Q: The target is a cyclase from Gammaproteobacteria, possibly a single domain of it: MNTMVMIEINNGTFDDWKKGFDDLADQRAQFSRNAKVGKIDDNTAIVVVDVFDPAGMMAMFNSDAAKKMAEEMGVVRTPYKLQEMG

The starting binder is an antibody Fv, numbered sequentially along each chain: VH: EVQLVESGGGLVQPGGSLRLSCAASGFTFSDYFMHWVRQAPGKGLEWVASIVPDTGDTYYADSVKGRFTISADTSKNTAYLQMNSLRAEDTAVYYCARTDLWDFGRGFDYWGQGTLVTVSS VL: DIQMTQSPSSLSASVGDRVTITCRASQSFYNLFAWYQQKPGKAPKLLIYSASTLESGVPSRFSGSRSGTDFTLTISSLQPEDFATYYCQQDEWGPSFTFGQGTKVEIK

Modelled complex:
């Protein structure tokens, strides 16, 4: 796992967001694998994932569909690079 | 150790062309998003174009679409900006900069020292 | 299309002053926000990325914060070397990048 994304959901619930997240699973699989989703609360999620094509990930998140879903639910994403503890 | 060196700037007439180069060293070029950012005299920073060298994906500001072409040669660790149909408002210092593709929040962590383009009749 | 409003466009301050610079984005889907310092005749230098993370080698008197679409750079005790122009940048994870218009921090 090399990437964690903190998801703020400002106009919706975790379940609303999770449904949209699951609907994009096939697209997401083209540039990442092994996604794990954690619910922090009804307005906060964490995704831990192994991204192997960061350019493809950028393209998906800037698509009209992804932007529309984010606007509707007020989603703000904060990505973090994960490193092995040495 | 990291270096970005811009070249190719100069004086050109409106409607003319120039090609800028950004020679990179001290890092794995294919791991980085490469950018051109310009600054007109006495003005702020304006993003111009970006390229993912490994995939060839390109992105442009609206102000330069159709006139400028960004490219990269991974064998030479060099990004290029081909500027055609130049206008007076394109007069600026042109910086190249990089962003780690694998660290999405990092910003433009290294900048070259820039090359001056002057477009004057 | 993201618009950035940076304020103030200039300010005068004394050594030791607390300085605050603000950028407001018209929208934000990512907490990917950077602050740059530029001195005359020099390239910009990254100070802060991801809204609040200090770049290596940047003094701890610099800090950044976010509230919604409002982003703030603070210099807790201004030093002589901090007189410069500061730019905010919104990064929507590519494919576009937007800079604020800049804030010139001047002596007195």
């Amino acid at each position: 796992m090399n990437t964690m994304v903190m998801i703020e959901i400002n106009n919706g619930t975790f379940d609303d967001w999770k449904k949209g997240f699951d609907d994009l699973a096939d697209q997401r699989a083209q540039f990442s694998r092994n996604a794990k989703v954690g619910k922090i609360d009804d307005n906060t999620a964490i995704v831990v994932v192994d991204v192997f094509d960061p350019a493809g990930m950028m393209a998906m998140f800037n698509s009209d569909a992804a932007k529309k879903m984010a606007e509707e639910m007020g989603v703000v994403r904060t990505p973090y690079k994960l490193q092995e503890m040495g | 150790e990291v270096q970005l060196v811009e070249s190719g700037g100069g004086l050109v007439q409106p409607g003319g062309s120039l090609r800028l180069s950004c020679a990179a060293s001290g890092f794995t070029f294919s791991d980085y998003f490469m950018h051109w950012v310009r600054q007109a005299p006495g003005k702020g920073l304006e993003w111009v174009a970006s390229i993912v060298p490994d995939t060839g994906d390109t992105y442009y500001a609206d102000s330069v679409k159709g006139r400028f072409t960004i490219s990269a040669d991974t064998s030479k660790n060099t990004a290029y900006l081909q500027m055609n149909s130049l206008r007076a408002e394109d007069t600026a210092v042109y910086y190249c900069a990089r962003t780690d593709l694998w660290d999405f929040g990092r910003g433009f962590d290294y900048w070259g020292q820039g090359t001056l383009v002057t477009v004057s009749s | 299309d993201i618009q950035m409003t940076q304020s103030p466009s200039s300010l005068s301050a004394s050594v030791g002053d607390r300085v605050t610079i603000t950028c407001r984005a018209s929208q934000s889907f990512y907490n990917l926000f950077a602050w740059y310092q530029q001195k005359p005749g020099k390239a910009p230098k990254l100070l802060i990325y991801s809204a609040s993370t200090l770049e290596s080698g940047v003094p701890s008197r610099f800090s950044g914060s976010r509230s919604g679409t409002d982003f703030t750079l603070t210099i807790s005790s201004l030093q002589p070397e901090d007189f410069a122009t500061y730019y905010c940048q919104q990064d929507e994870w590519g494919p576009s990048f937007t800079f604020g218009q800049g804030t010139k921090v001047e002596i007195k």

Where does it sit?

A: It covers a helical patch of the target, including P54, M57, M58, F61 and N62, and the neighbouring strand from V75 to K81. Both CDR3 loops meet the helical patch, while light-chain CDR1 hydrogen-bonds to the strand's backbone. All structures here are computer models, and the binding outcomes are predicted from them rather than measured.

Q: Does light-chain F29V strengthen binding?

A: No, predicted binding gets far weaker. F29 packs against target K67, A70 and E71 and shares a backbone hydrogen bond with R77. The variant has no reliable pose, so the large ring may help anchor or shape CDR1. The starting design remains the baseline.

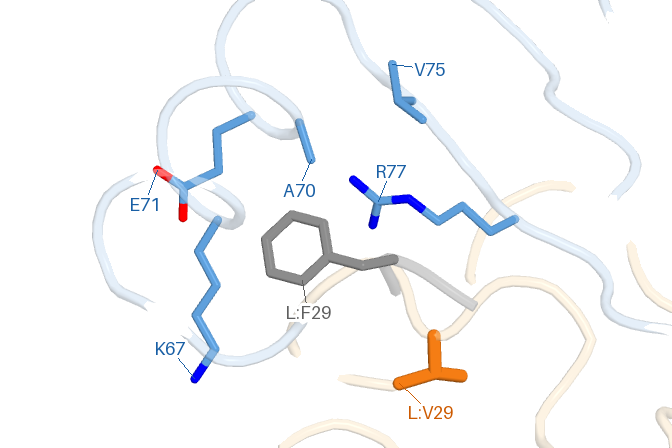
Light-chain F29V overlaid on the earlier pose near target K67, A70, E71 and R77, with the old side chain gray, the new one orange and target residues blue. Only one of the repeated predictions is pictured each time, with dashes for its possible hydrogen bonds; the text goes by what most predictions agree on, which may be fewer bonds.

Q: Is heavy-chain W102L with light-chain F29M/G94R favourable or unfavourable?

A: Strongly unfavourable in the prediction. The edits replace W102, which rests on target F52 and P54, remove the F29 ring, and put a bulky cation where G94's backbone bonds to target N62. No pose can be trusted, and no single edit can be blamed.

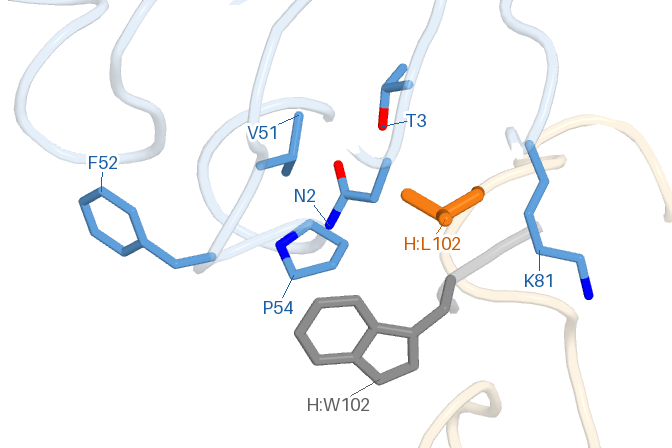
Heavy-chain W102L near target V51, F52, P54 and K81.

Q: Characterise the outcome of light-chain N31Y/W93M.

A: Impaired binding is predicted. Y31 touches target V76, giving up N31's packing on T78 and backbone bond to R77; F29's bond to R77 goes too. In CDR3, M93 keeps target F61 and the N62 bond but loses tryptophan's reach to M57, M58 and P79. Either change could be costly.

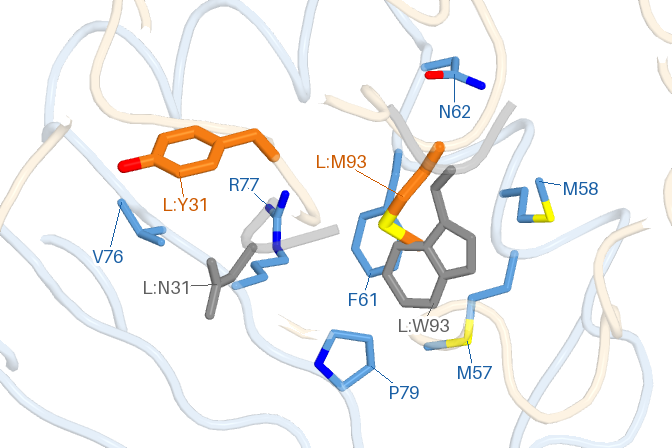
Light-chain N31Y/W93M near target M57, M58, F61, V76, R77 and P79.

Q: Would heavy-chain W102L/F104Y disrupt binding?

A: Yes, modelled binding is badly disrupted. In CDR3, L102 keeps target P54 but trades F52 for V51 and K81. Y104 touches only M58, whereas F104 reaches T3, P54, M57 and P79. The loop seems to fit less well, though the edits cannot be separated here.

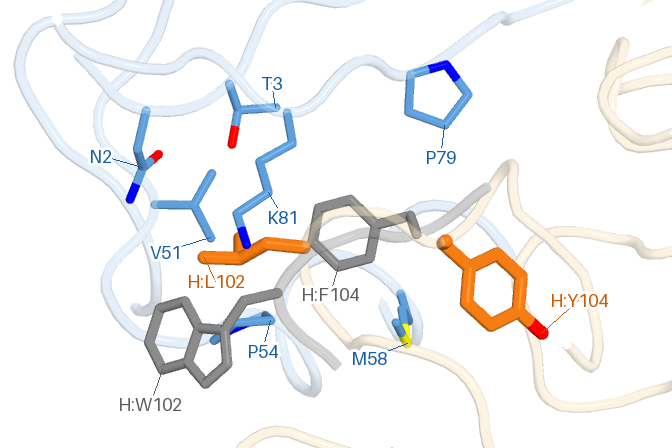
Heavy-chain W102L/F104Y near target V51, P54, M58, P79 and K81.

Q: What's the outcome of heavy-chain D103E with light-chain Y30F?

A: No meaningful shift is predicted. The longer acid still lies against target K81, and F30 packs on target F61 and R77 just as tyrosine does, so that hydroxyl appears dispensable. The baseline stays.

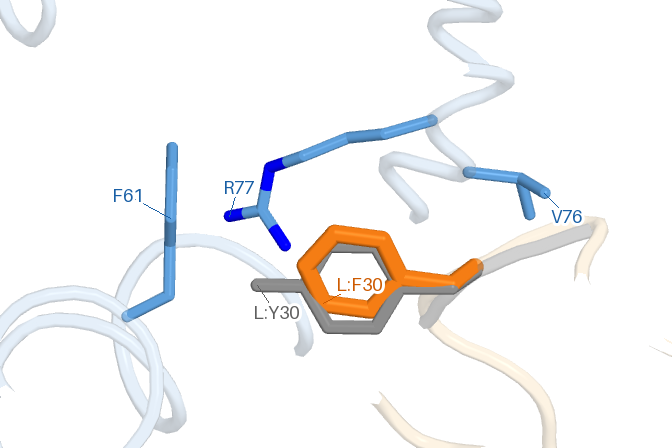
Light-chain Y30F near target F61, V76 and R77.

Q: Does light-chain Y30F/P95Y reduce the hold on the target?

A: No, the predicted hold becomes firmer, and this is the new baseline. F30 keeps the same partners. In CDR3, proline touches only target N62, while Y95 also covers M58 and A59, the likelier source of the gain. Heavy-chain F104 meanwhile shifts from target M57 and P79 to M58.

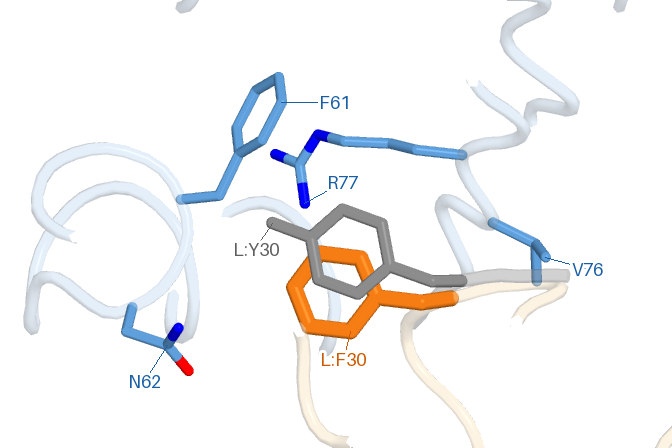
Light-chain Y30F near target F61, N62, V76 and R77.

Q: Does heavy-chain S30D strengthen binding?

A: No, predicted binding stays about the same, and the edit is dropped. Neither residue at this CDR1 position steadily touches the target. Heavy-chain F104 regains target M57 and P79, without evident benefit.

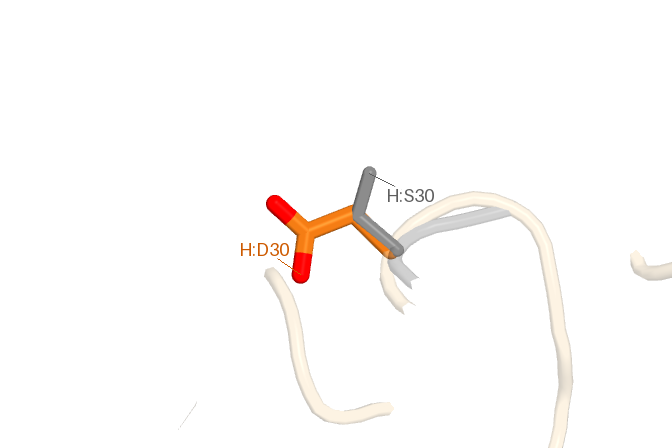
Heavy-chain S30D, with no target residue close enough to draw.

Q: Is heavy-chain F104Y alone favourable or unfavourable?

A: Neither; it looks neutral in the model and is not kept. Y104 leaves target M58 and just grazes P79, and light-chain Y95 also loses M58. This tolerance points toward W102L in the earlier W102L/F104Y variant, although the baseline has since changed.

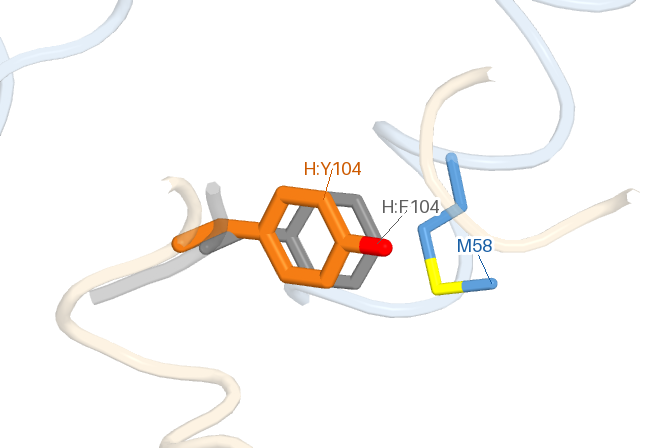
Heavy-chain F104Y near target M58.

Q: Characterise the outcome of light-chain T53N.

A: Improved binding is predicted, making this the baseline. Neither residue at this CDR2 position makes lasting contact with the target. Heavy-chain F104 regains target M57 and P79, but it does so in the neutral S30D variant too, so the contacts leave the gain unexplained.

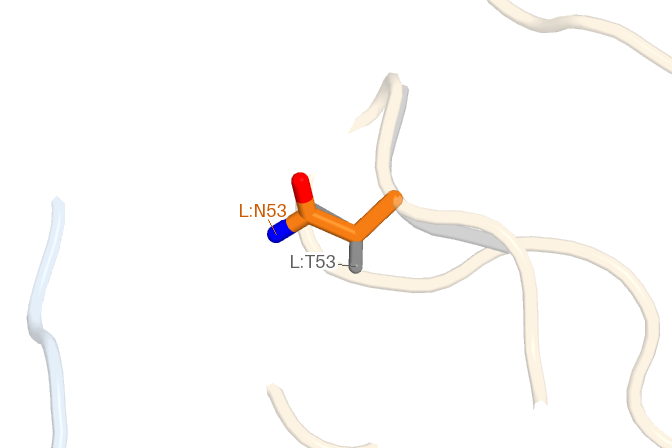
Light-chain T53N, with no target residue close enough to draw.

Q: Would light-chain Y95F disrupt binding?

A: Yes, modelled binding suffers, so tyrosine stays. F95 still packs on target M58, A59 and N62. The missing hydroxyl evidently matters, perhaps by suiting a partly exposed position, but no specific contact accounts for it.

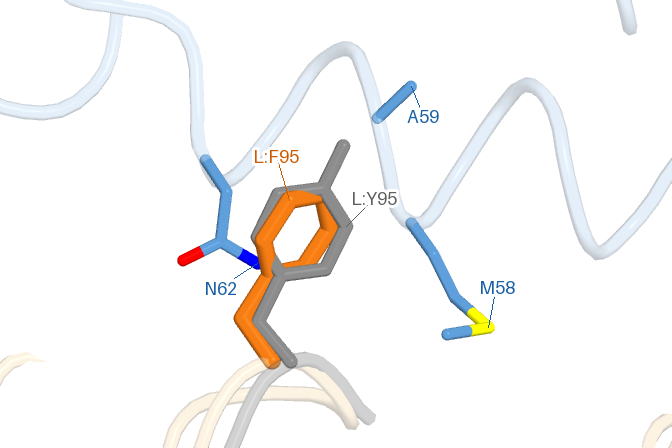
Light-chain Y95F near target M58, A59 and N62.

Q: What's the outcome of heavy-chain Y59I with light-chain L32M?

A: A predicted reduction. In heavy-chain CDR2, Y59 packs on target M58, which the shorter isoleucine no longer reaches. M32 keeps leucine's contact with target P79, and light-chain W93 picks up target V5. Uncovering M58 is a plausible cost, but methionine's flexibility could also contribute.

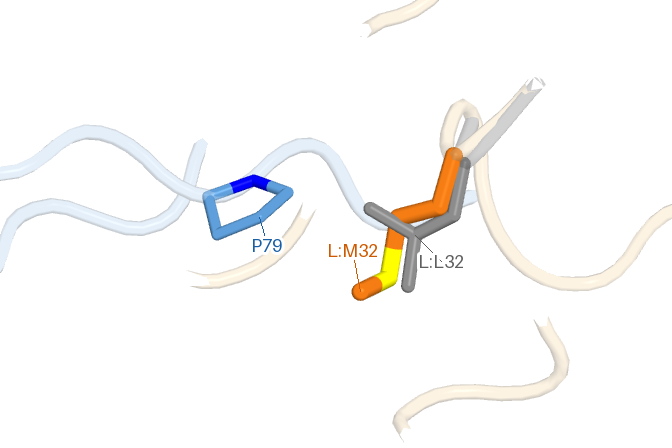
Light-chain L32M near target P79.

Q: Does heavy-chain D103N with light-chain S28P/F30D reduce the hold?

A: No, the predicted hold becomes firmer, and all three edits enter the baseline. D30 gives up the ring's packing on target F61 but forms a salt bridge with R77 and a hydrogen bond to its backbone. N103 stays against target K81, while P28 loses serine's faint contact with V75 and V76. Light-chain F29 releases target A70, E71 and its R77 bond. Pairing an acid with the arginine is an appealing explanation, but no edit is isolated.

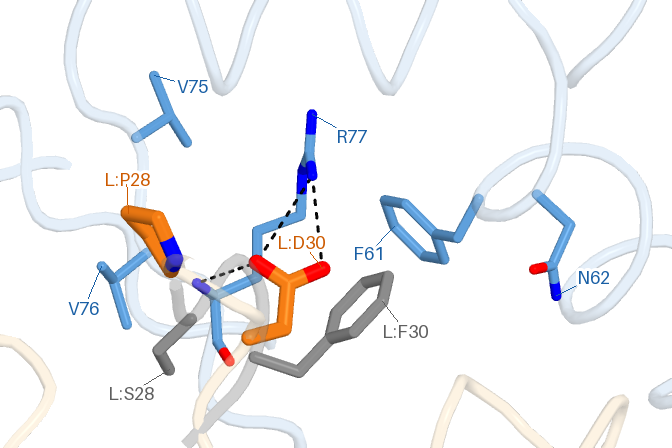
Light-chain S28P/F30D near target F61, V75, V76 and R77.

Q: Does light-chain D30Y/Y95I strengthen binding?

A: No, predicted binding gets far weaker. Y30 loses all of aspartate's contacts with target R77, and I95 reaches only N62. Light-chain N31 also slips off target R77 and T78, and W93 off M57. Both strand and helix appear to loosen, despite a salt bridge gained between light-chain R66 and target E8.

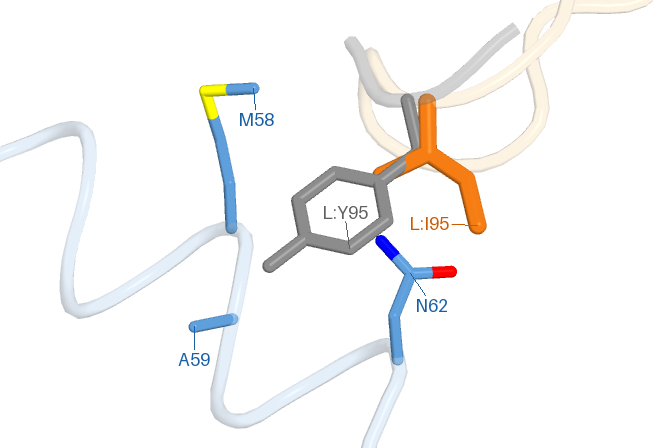
Light-chain Y95I near target M58, A59 and N62.

Q: Is light-chain Y95P favourable or unfavourable?

A: Unfavourable, by the prediction. Restoring proline keeps target N62 but abandons M58 and A59, and a backbone bond regained between light-chain W93 and N62 does not compensate. This single edit supports crediting tyrosine for the earlier Y30F/P95Y gain.

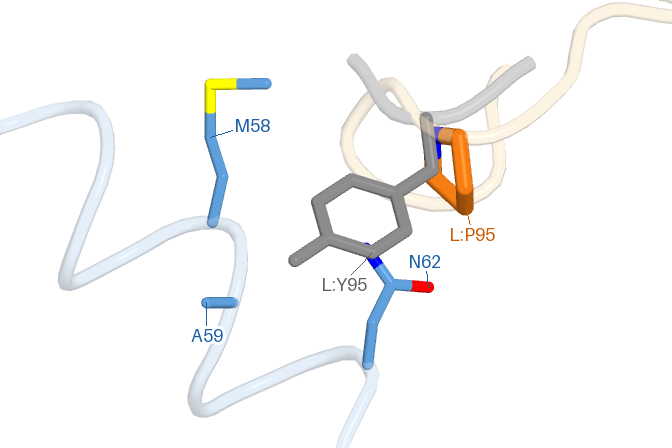
Light-chain Y95P near target M58, A59 and N62.

Q: Characterise the outcome of heavy-chain N103F.

A: Unchanged binding is predicted, so N103 stays. The ring adds target Y80 to the K81 contact, while light-chain E92 gains a salt bridge with target K67 and W93 touches R77. Extra contacts do not necessarily improve a design, and this position seems permissive.

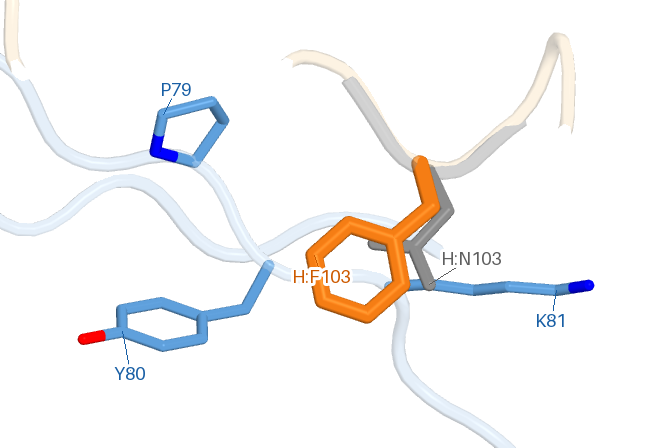
Heavy-chain N103F near target P79, Y80 and K81.

Q: Would light-chain N31G/Y95I disrupt binding?

A: Yes, modelled binding is weakened. G31 loses asparagine's backbone bond to target R77 and its hydrogen bond and packing with T78. I95 again misses target M58 and A59. Backbone bonds gained elsewhere, to target K81 and N62, apparently cannot offset the combined losses.

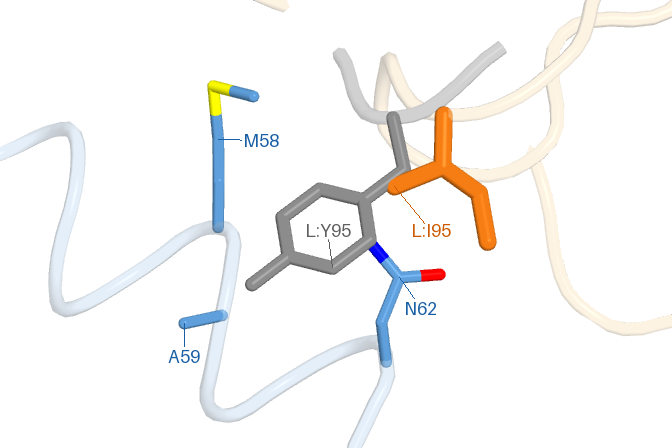
Light-chain Y95I near target M58, A59 and N62.

Q: What's the outcome of light-chain F29L/L32F?

A: A large predicted reduction. L29 only brushes target V76, as F29 now does, and F32 keeps target P79. However, light-chain W93 moves off P79 and touches R77. The bulkier F32 may crowd it, or CDR1 may need the F29 ring for its shape; the contacts do not decide.

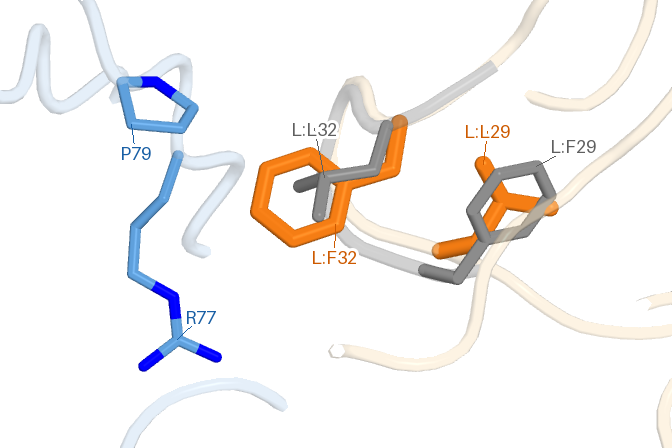
Light-chain F29L/L32F near target R77 and P79.

Q: Which design comes out best overall?

A: The baseline carrying heavy-chain D103N and light-chain S28P/Y30D/T53N/P95Y. It is predicted to bind far better than the start, with a confidently modelled interface: VH: EVQLVESGGGLVQPGGSLRLSCAASGFTFSDYFMHWVRQAPGKGLEWVASIVPDTGDTYYADSVKGRFTISADTSKNTAYLQMNSLRAEDTAVYYCARTDLWNFGRGFDYWGQGTLVTVSS VL: DIQMTQSPSSLSASVGDRVTITCRASQPFDNLFAWYQQKPGKAPKLLIYSASNLESGVPSRFSGSRSGTDFTLTISSLQPEDFATYYCQQDEWGYSFTFGQGTKVEIK

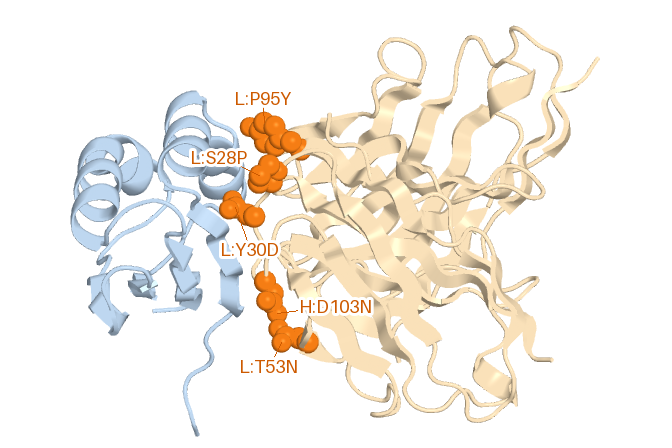
The final complex, with the target pale blue, the binder pale orange and side chains that differ from the start as orange spheres.

Q: What does this target want from a binder?

A: The predictions favour aromatic cover over the helical patch: heavy-chain W102 on target F52 and P54, heavy-chain F33, Y59 and F104 around M58, and light-chain W93 across M57, F61 and P79. The clearest preference is tyrosine at light-chain 95, over target M58, A59 and N62.

Along the strand they favour polar partners: light-chain D30 at target R77, light-chain N31 bonding to R77 and T78, and heavy-chain D100 pairing with K81, with light-chain L32 covering P79. Light-chain N53 helps for unclear reasons, while heavy-chain 103 tolerates varied side chains.

They disfavour replacing light-chain Y95, even with phenylalanine, or shrinking light-chain F29, although it ends with little direct contact. Variants altering heavy-chain W102 or Y59, or light-chain N31, L32 or W93, also fare worse, but only combined edits support those cautions.